# Nanobody variants against a peptidase propeptide and YPEB domain-containing protein

Target, a peptidase propeptide and YPEB domain-containing protein from Gammaproteobacteria: MIRKALTIFTLLFLFQAPNALAHGGGHGPIDEGQARALAADVTHQFADSDPGLGFGTLAASWKEIDPEAVKMHVKGAGYYIVSLENKTEGKTLYILMSATGSVFDANFTGEFPKVK

Starting nanobody binder (both chains numbered sequentially): QVQLVESGGGSVQAGGSLRLSCAASGSISSIKTMGWFRQAPGKEREGVAALNTGDGSTYYADSVKGRFTVSLDNAKNTVYLQMNSLKPEDTALYYCAATGINLESPKFRSLYKYWGQGTQVTVSA

In silico complex, binder last:
């Protein structure tokens, strides 16, 4: 009963090269803090140039939204809607994203046809 | 720092096909979405297709759904746009673009940091 079974675990680790486009697998869920941070970053970039969503380039004041004005507006099944209130412009921007942090749409109404 | 080089543009008759290539180099492990955009004369640059590099999911503008396919060759770090059933209205300068943001839409032109120089596609009637 003493036979060393040398089980060669040939784990073919499909190591993605450190510098490659494909990373393997998807992304995990993000928490509310991460969702709000992503929305703020996206909104900042919408104020740098026209996102092509039909409302043009946002005013520069959108780069300076108070972090406390960035709120989880909706927690849906597999998605978030984050709102950013800009008191300077008197407007609220809504960012639709997946619960894994993929940005899907944005508007000023908070109503998105795909999640109705 | 990311460099994108498009190729494969050209002239084709309506109903024909072309495959565009976009070779990516530099700090490409930071890229989370690759996109194809196009700009016809007198029009704004518009999103055509997007590919998420994490899970391989793809997204298309309504005008090209069913005709265009975006894909990734990871061994070559190259994204392709297969364009079938081409129409004269597909005539445009086509750009490859890349971003460090996960996107689930071909839109969001302003979220793309890196751009190629473009490759011309001309579709004659």
């Amino acid at each position: 009963m003493i036979r060393k079974a040398l089980t060669i675990f040939t784990l073919l680790f499909l190591f993605q090269a450190p510098n490659a486009l494909a990373h393997g697998g998807g992304h995990g869920p993000i928490d509310e803090g991460q969702a709000r941070a992503l929305a703020a970053d996206v909104t900042h970039q919408f104020a740098d140039s026209d996102p092509g969503l039909g409302f043009g380039t946002l005013a520069a004041s959108w780069k300076e939204i108070d972090p406390e004005a960035v709120k989880m507006h909706v927690k849906g099944a597999g998605y978030y809607i984050v709102s950013l209130e800009n008191k300077t412009e008197g407007k609220t921007l809504y960012i639709l994203m997946s619960a894994t942090g993929s940005v899907f749409d944005a508007n000023f109404t908070g109503e998105f046809p795909k999640v109705k | 720092q990311v460099q994108l080089v498009e190729s494969g543009g050209g002239s084709v008759q309506a109903g024909g096909s072309l495959r565009l290539s976009c070779a990516a180099s530099g700090s490409i492990s930071s890229i989370k979405t690759m996109g194809w955009f196009r700009q016809a004369p007198g029009k704004e640059r518009e999103g055509v297709a997007a590919l998420n590099t994490g899970d391989g999911s793809t997204y298309y503008a309504d005008s090209v759904k069913g005709r265009f396919t975006v894909s990734l060759d990871n061994a070559k770090n190259t994204v392709y746009l297969q364009m079938n059933s081409l129409k004269p209205e597909d005539t445009a300068l086509y750009y490859c673009a890349a971003t460090g943001i996960n996107l689930e839409s071909p839109k969001f032109r302003s979220l793309y940091k890196y751009w190629g120089q473009g490759t011309q596609v001309t579709v004659s009637a």

All structures and outcomes were computed, not measured, with each effect inferred by comparing predicted interfaces.

## CDR3 and the surface around target F46 and V103

The first variant was F108->W. Binder F108 packed against target F46, L53, V103, F104 and D105 and formed a backbone hydrogen bond with P51. Predicted binding was far weaker than for the starting design. The model could not place the variant reliably, suggesting that the indole was too bulky for this largely hydrophobic site.

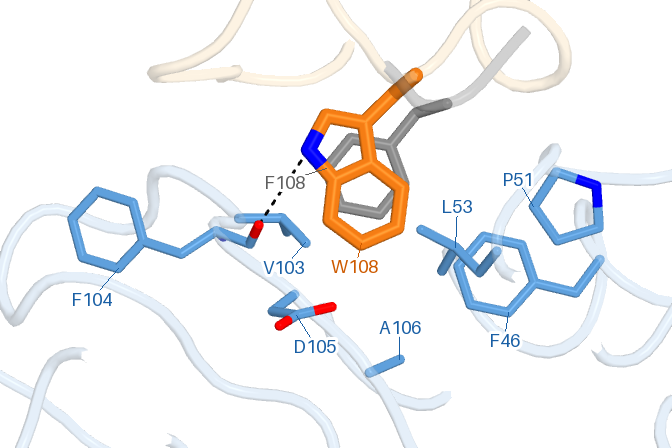
F108->W near target F46, L53, V103 and F104, with the old side chain gray, the new one orange and target residues blue. In every panel, a dashed line is a polar contact in that particular model; the discussion ignores those that don't recur across predictions.

K107->V replaced a lysine that lay against target L53. The variant ranked about level with the starting design, which remained the running best. Valine kept the contact, so the charge was probably dispensable. Binder S110 lost its hydrogen bond to the target S49 backbone at no evident cost.

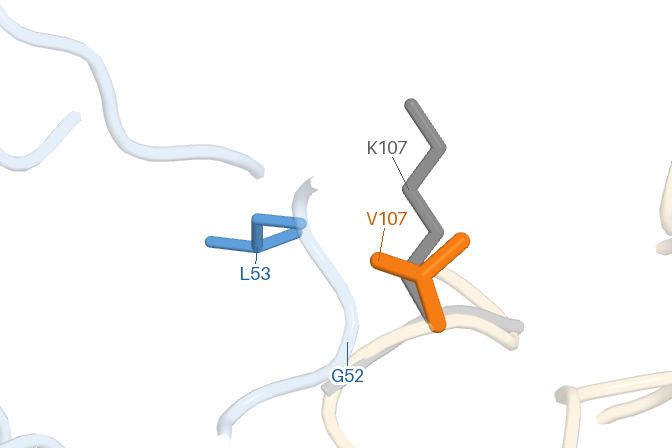
K107->V beside target G52 and L53.

S110->N altered that serine, which also packed against target S49 and P51. By the model, this variant was less likely to bind, and it was set aside. Its binding position was uncertain; the larger amide may have fitted poorly against the target loop.

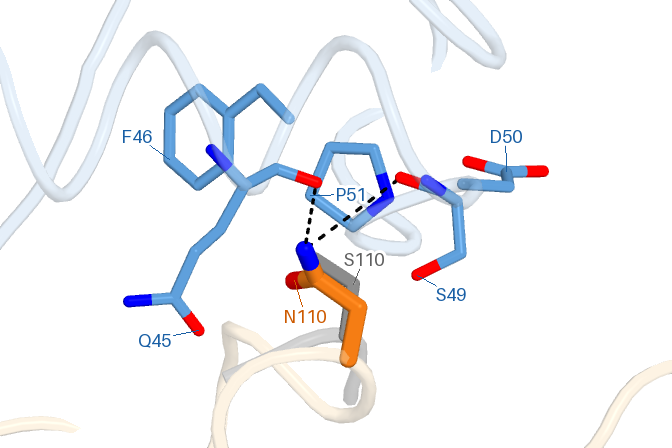
S110->N with target S49, D50 and P51.

L103->I changed a leucine that only grazed target V103. It scored above the starting design and became the running best. Isoleucine made equally little contact, but binder R109 gained a hydrogen bond to the target D50 backbone while S110 lost its bond to S49. Branching near the backbone may have adjusted the shape of CDR3.

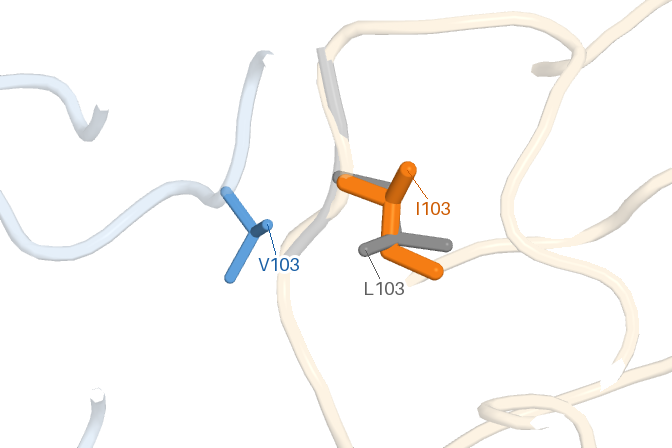
L103->I next to target V103.

## CDR2 and the target strand

In CDR2, N52->S shortened an asparagine in marginal contact with target S102. The variant was predicted to bind more tightly than the running best, and the edit was carried forward alongside I103. Serine made no consistent target contact, and binder T53 lost a hydrogen bond to the target L21 backbone, so the contacts did not explain the gain.

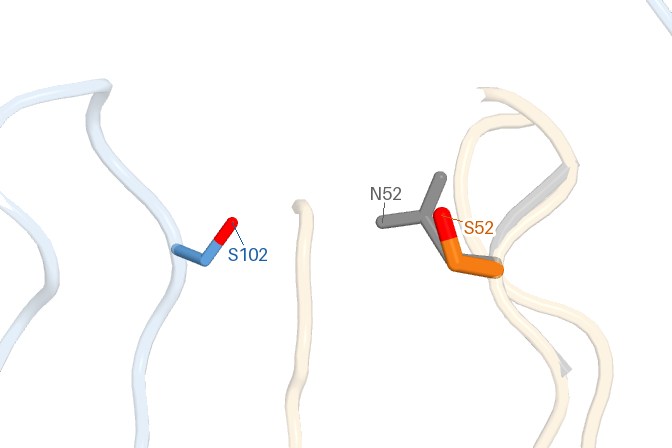
N52->S near target S102.

E104->F replaced a CDR3 glutamate that hydrogen-bonded to target S102, packed against S102 and F104, and paired with the V103 backbone. This variant ranked far below the running best. No dependable complex emerged. Phenylalanine could not supply the side-chain hydrogen bond, and its ring may have disturbed pairing with the strand.

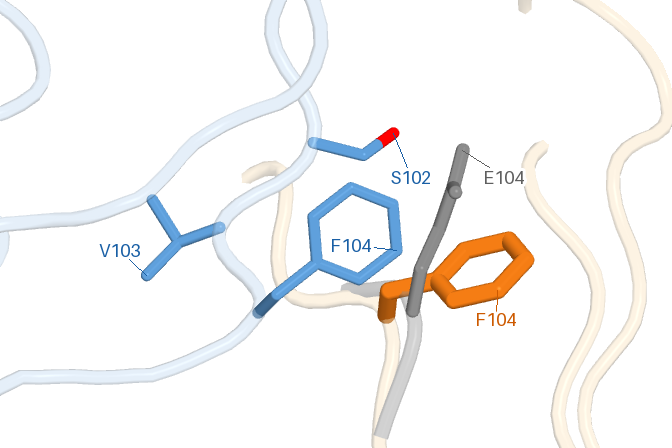
E104->F against target S102, V103 and F104.

G54->A added a methyl group to a CDR2 residue whose backbone hydrogen-bonded to that of target G25. Predicted binding was essentially unchanged, and the edit was not kept. Alanine only brushed target H23, G24 and G25, suggesting that the lost bond had contributed little.

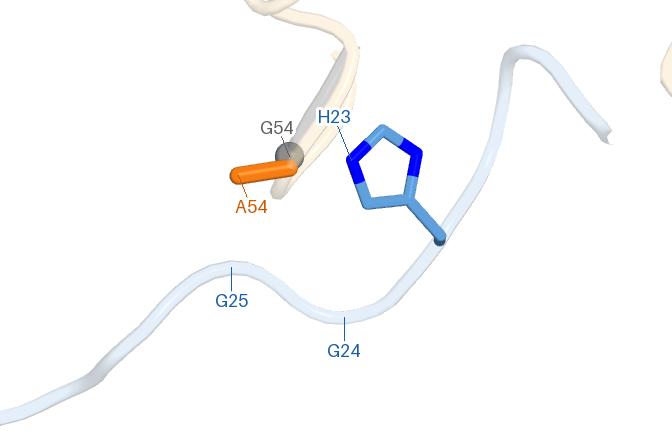
G54->A with target H23, G24 and G25.

## The target helix, loop and N-terminal segment

L111->R exchanged a CDR3 leucine that rested on V42, Q45 and F46 of the target helix. The model rated the variant much less likely to bind than the running best and found no convincing arrangement for it. A long, charged side chain was probably a poor match for the nonpolar surface of V42 and F46.

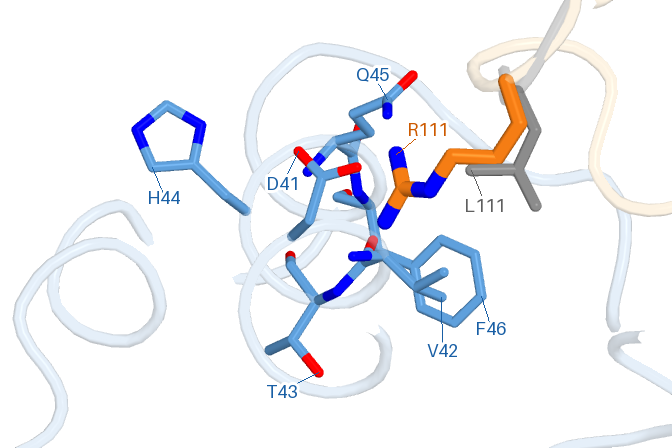
L111->R, laid onto the earlier design's pose, beside target V42, Q45 and F46.

In CDR1, I31->L swapped an isoleucine that packed against target L21 for its isomer. The variant scored far below the running best. Its placement was unreliable, leaving no contacts to explain the drop. Because size and hydrophobicity were preserved, side-chain shape may have mattered to the packing or to the loop itself.

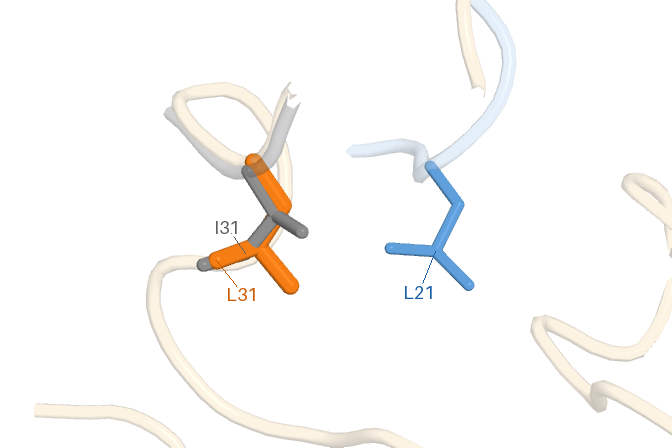
I31->L, superimposed on the earlier design's pose, with target L21.

T53->S removed a methyl group from a CDR2 residue that also lay against target L21. Much weaker binding was predicted, so threonine stayed. Serine held no lasting contact and the binder shifted: A24 left target L21, and G26 and I28 lost backbone hydrogen bonds to target N19. The methyl may have helped support that arrangement.

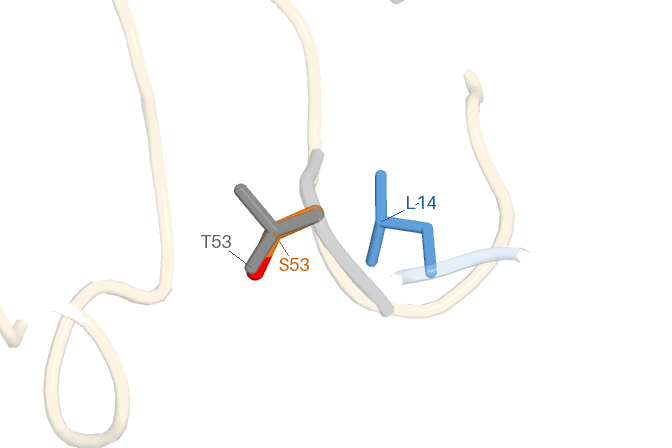
T53->S near target L14, with the old binder laid onto the new pose.

S110->L revisited the CDR3 serine, which in the running best still packed against target S49 and P51. The variant ranked far lower and could not be positioned with confidence. Since a polar and a nonpolar replacement had both fared poorly, limited room beside the target loop was the likeliest explanation.

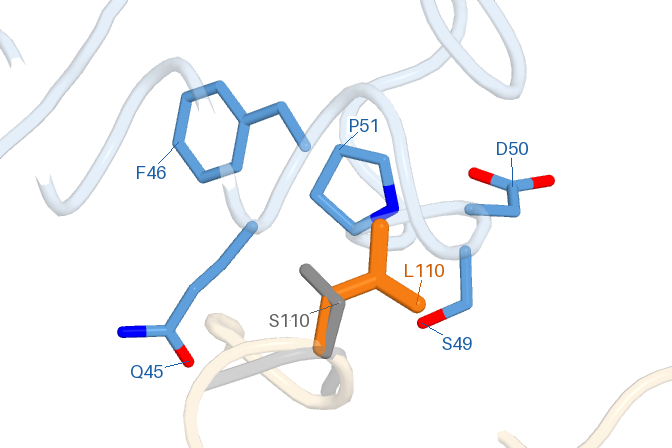
S110->L, overlaid on the earlier design's pose, with target S49, D50 and P51.

## The CDR3 contact surface and CDR1

N102->S changed a binder asparagine that packed against target S102 and formed a backbone hydrogen bond with V103. Predicted binding was stronger, and the edit joined S52 and I103 in the running best. Serine preserved both contacts, and binder M34 now reached target L21. The smaller side chain may have settled more easily against the strand.

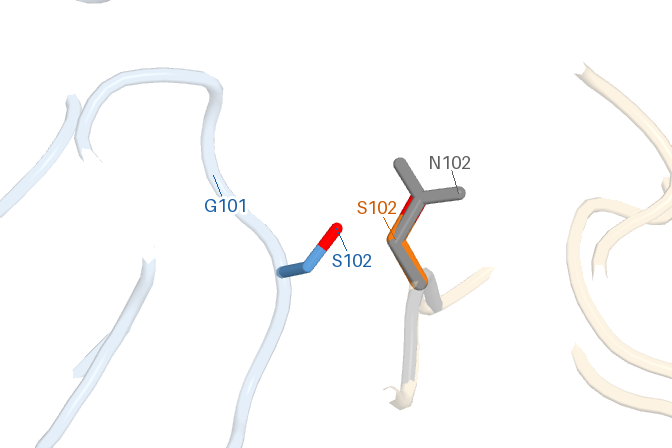
Binder N102->S beside target G101 and S102.

F108->L replaced the ring that contacted target F46, L53, V103, F104 and D105, at the position whose backbone bonded to P51. The variant ranked higher and became the running best. Leucine retained F46, L53, V103 and the backbone bond but gave up F104 and D105. The binder shifted, and its A24, G26 and I28 lost their contacts with target L21 and N19. A compact hydrophobic group apparently suited the site better, although the shift complicated that reading. The same contacts had vanished with T53->S, so their loss alone was unlikely to explain that earlier decline.

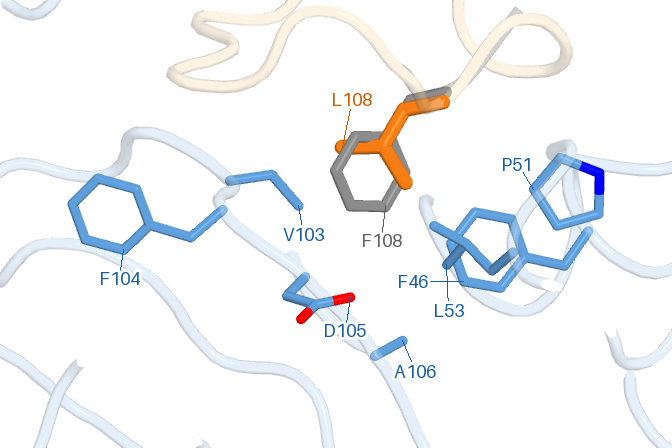
F108->L among target F46, P51, L53, V103 and F104.

S30->G removed a CDR1 side chain that had no regular contact with the target. The variant scored about the same as the running best, and serine was retained. Glycine made no stable contact either, consistent with a position outside the interface.

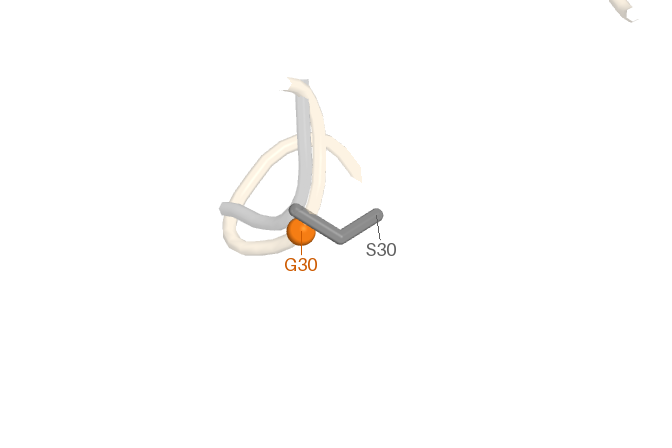
S30->G, with no target residue close enough to be drawn.

L108->Q put an amide in place of the leucine that packed against target F46, L53 and V103 and bonded to the P51 backbone. The variant was predicted to bind far more weakly and was dropped. Glutamine kept L53 and the P51 bond and added a hydrogen bond to the target F104 backbone, but lost F46 and V103. As the binder shifted, its R109 also lost packing against target P51 and the hydrogen bond to the D50 backbone. One new polar contact apparently could not replace hydrophobic packing.

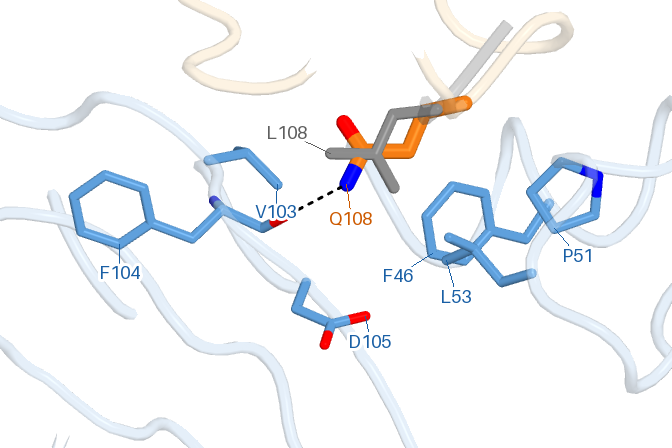
L108->Q with target F46, L53, V103 and F104.

## What the predictions favored at this interface

The best design combined N52->S/N102->S/L103->I/F108->L. It ranked far above the starting design, and its interface was confidently predicted.

Final binder: QVQLVESGGGSVQAGGSLRLSCAASGSISSIKTMGWFRQAPGKEREGVAALSTGDGSTYYADSVKGRFTVSLDNAKNTVYLQMNSLKPEDTALYYCAATGISIESPKLRSLYKYWGQGTQVTVSA

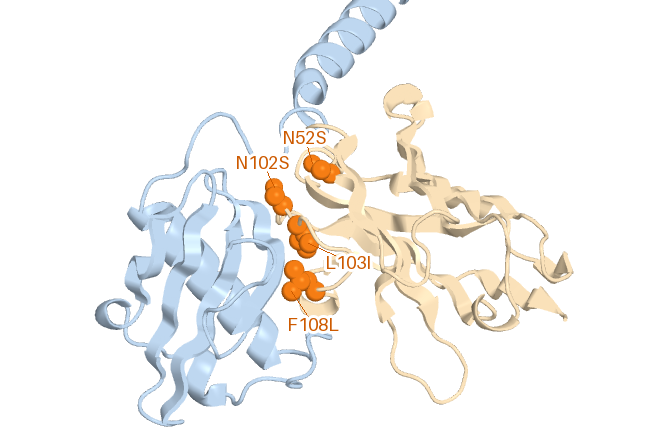
The whole final complex, with the target pale blue, the binder pale orange and side chains that differ from the start shown as orange spheres.

CDR3 carried the final interface. The predictions favored hydrophobic side chains at two binder positions: 108, where leucine met target F46, L53 and V103 and outranked phenylalanine, and 111, where leucine covered target V42, Q45, F46 and V103. Binder S102 and E104 paired with the target V103 backbone, with a small residue preferred at 102 and glutamate supplying a hydrogen bond to target S102. Binder R109, never varied, formed a salt bridge with target D50, while the small S110 fitted against S49 and P51. Position 107 accepted lysine or valine against target L53. Serine at 52 and isoleucine at 103 were favored despite little or no direct contact.

The predictions argued against tryptophan or glutamine at 108, arginine at 111, phenylalanine at 104 and larger residues at 110. They also disfavored I31->L and T53->S, although both were tested before the binder moved away from target L21. Overall, they favored compact hydrophobic packing around target F46, flanked by polar contacts to the D50 loop and the S102 strand.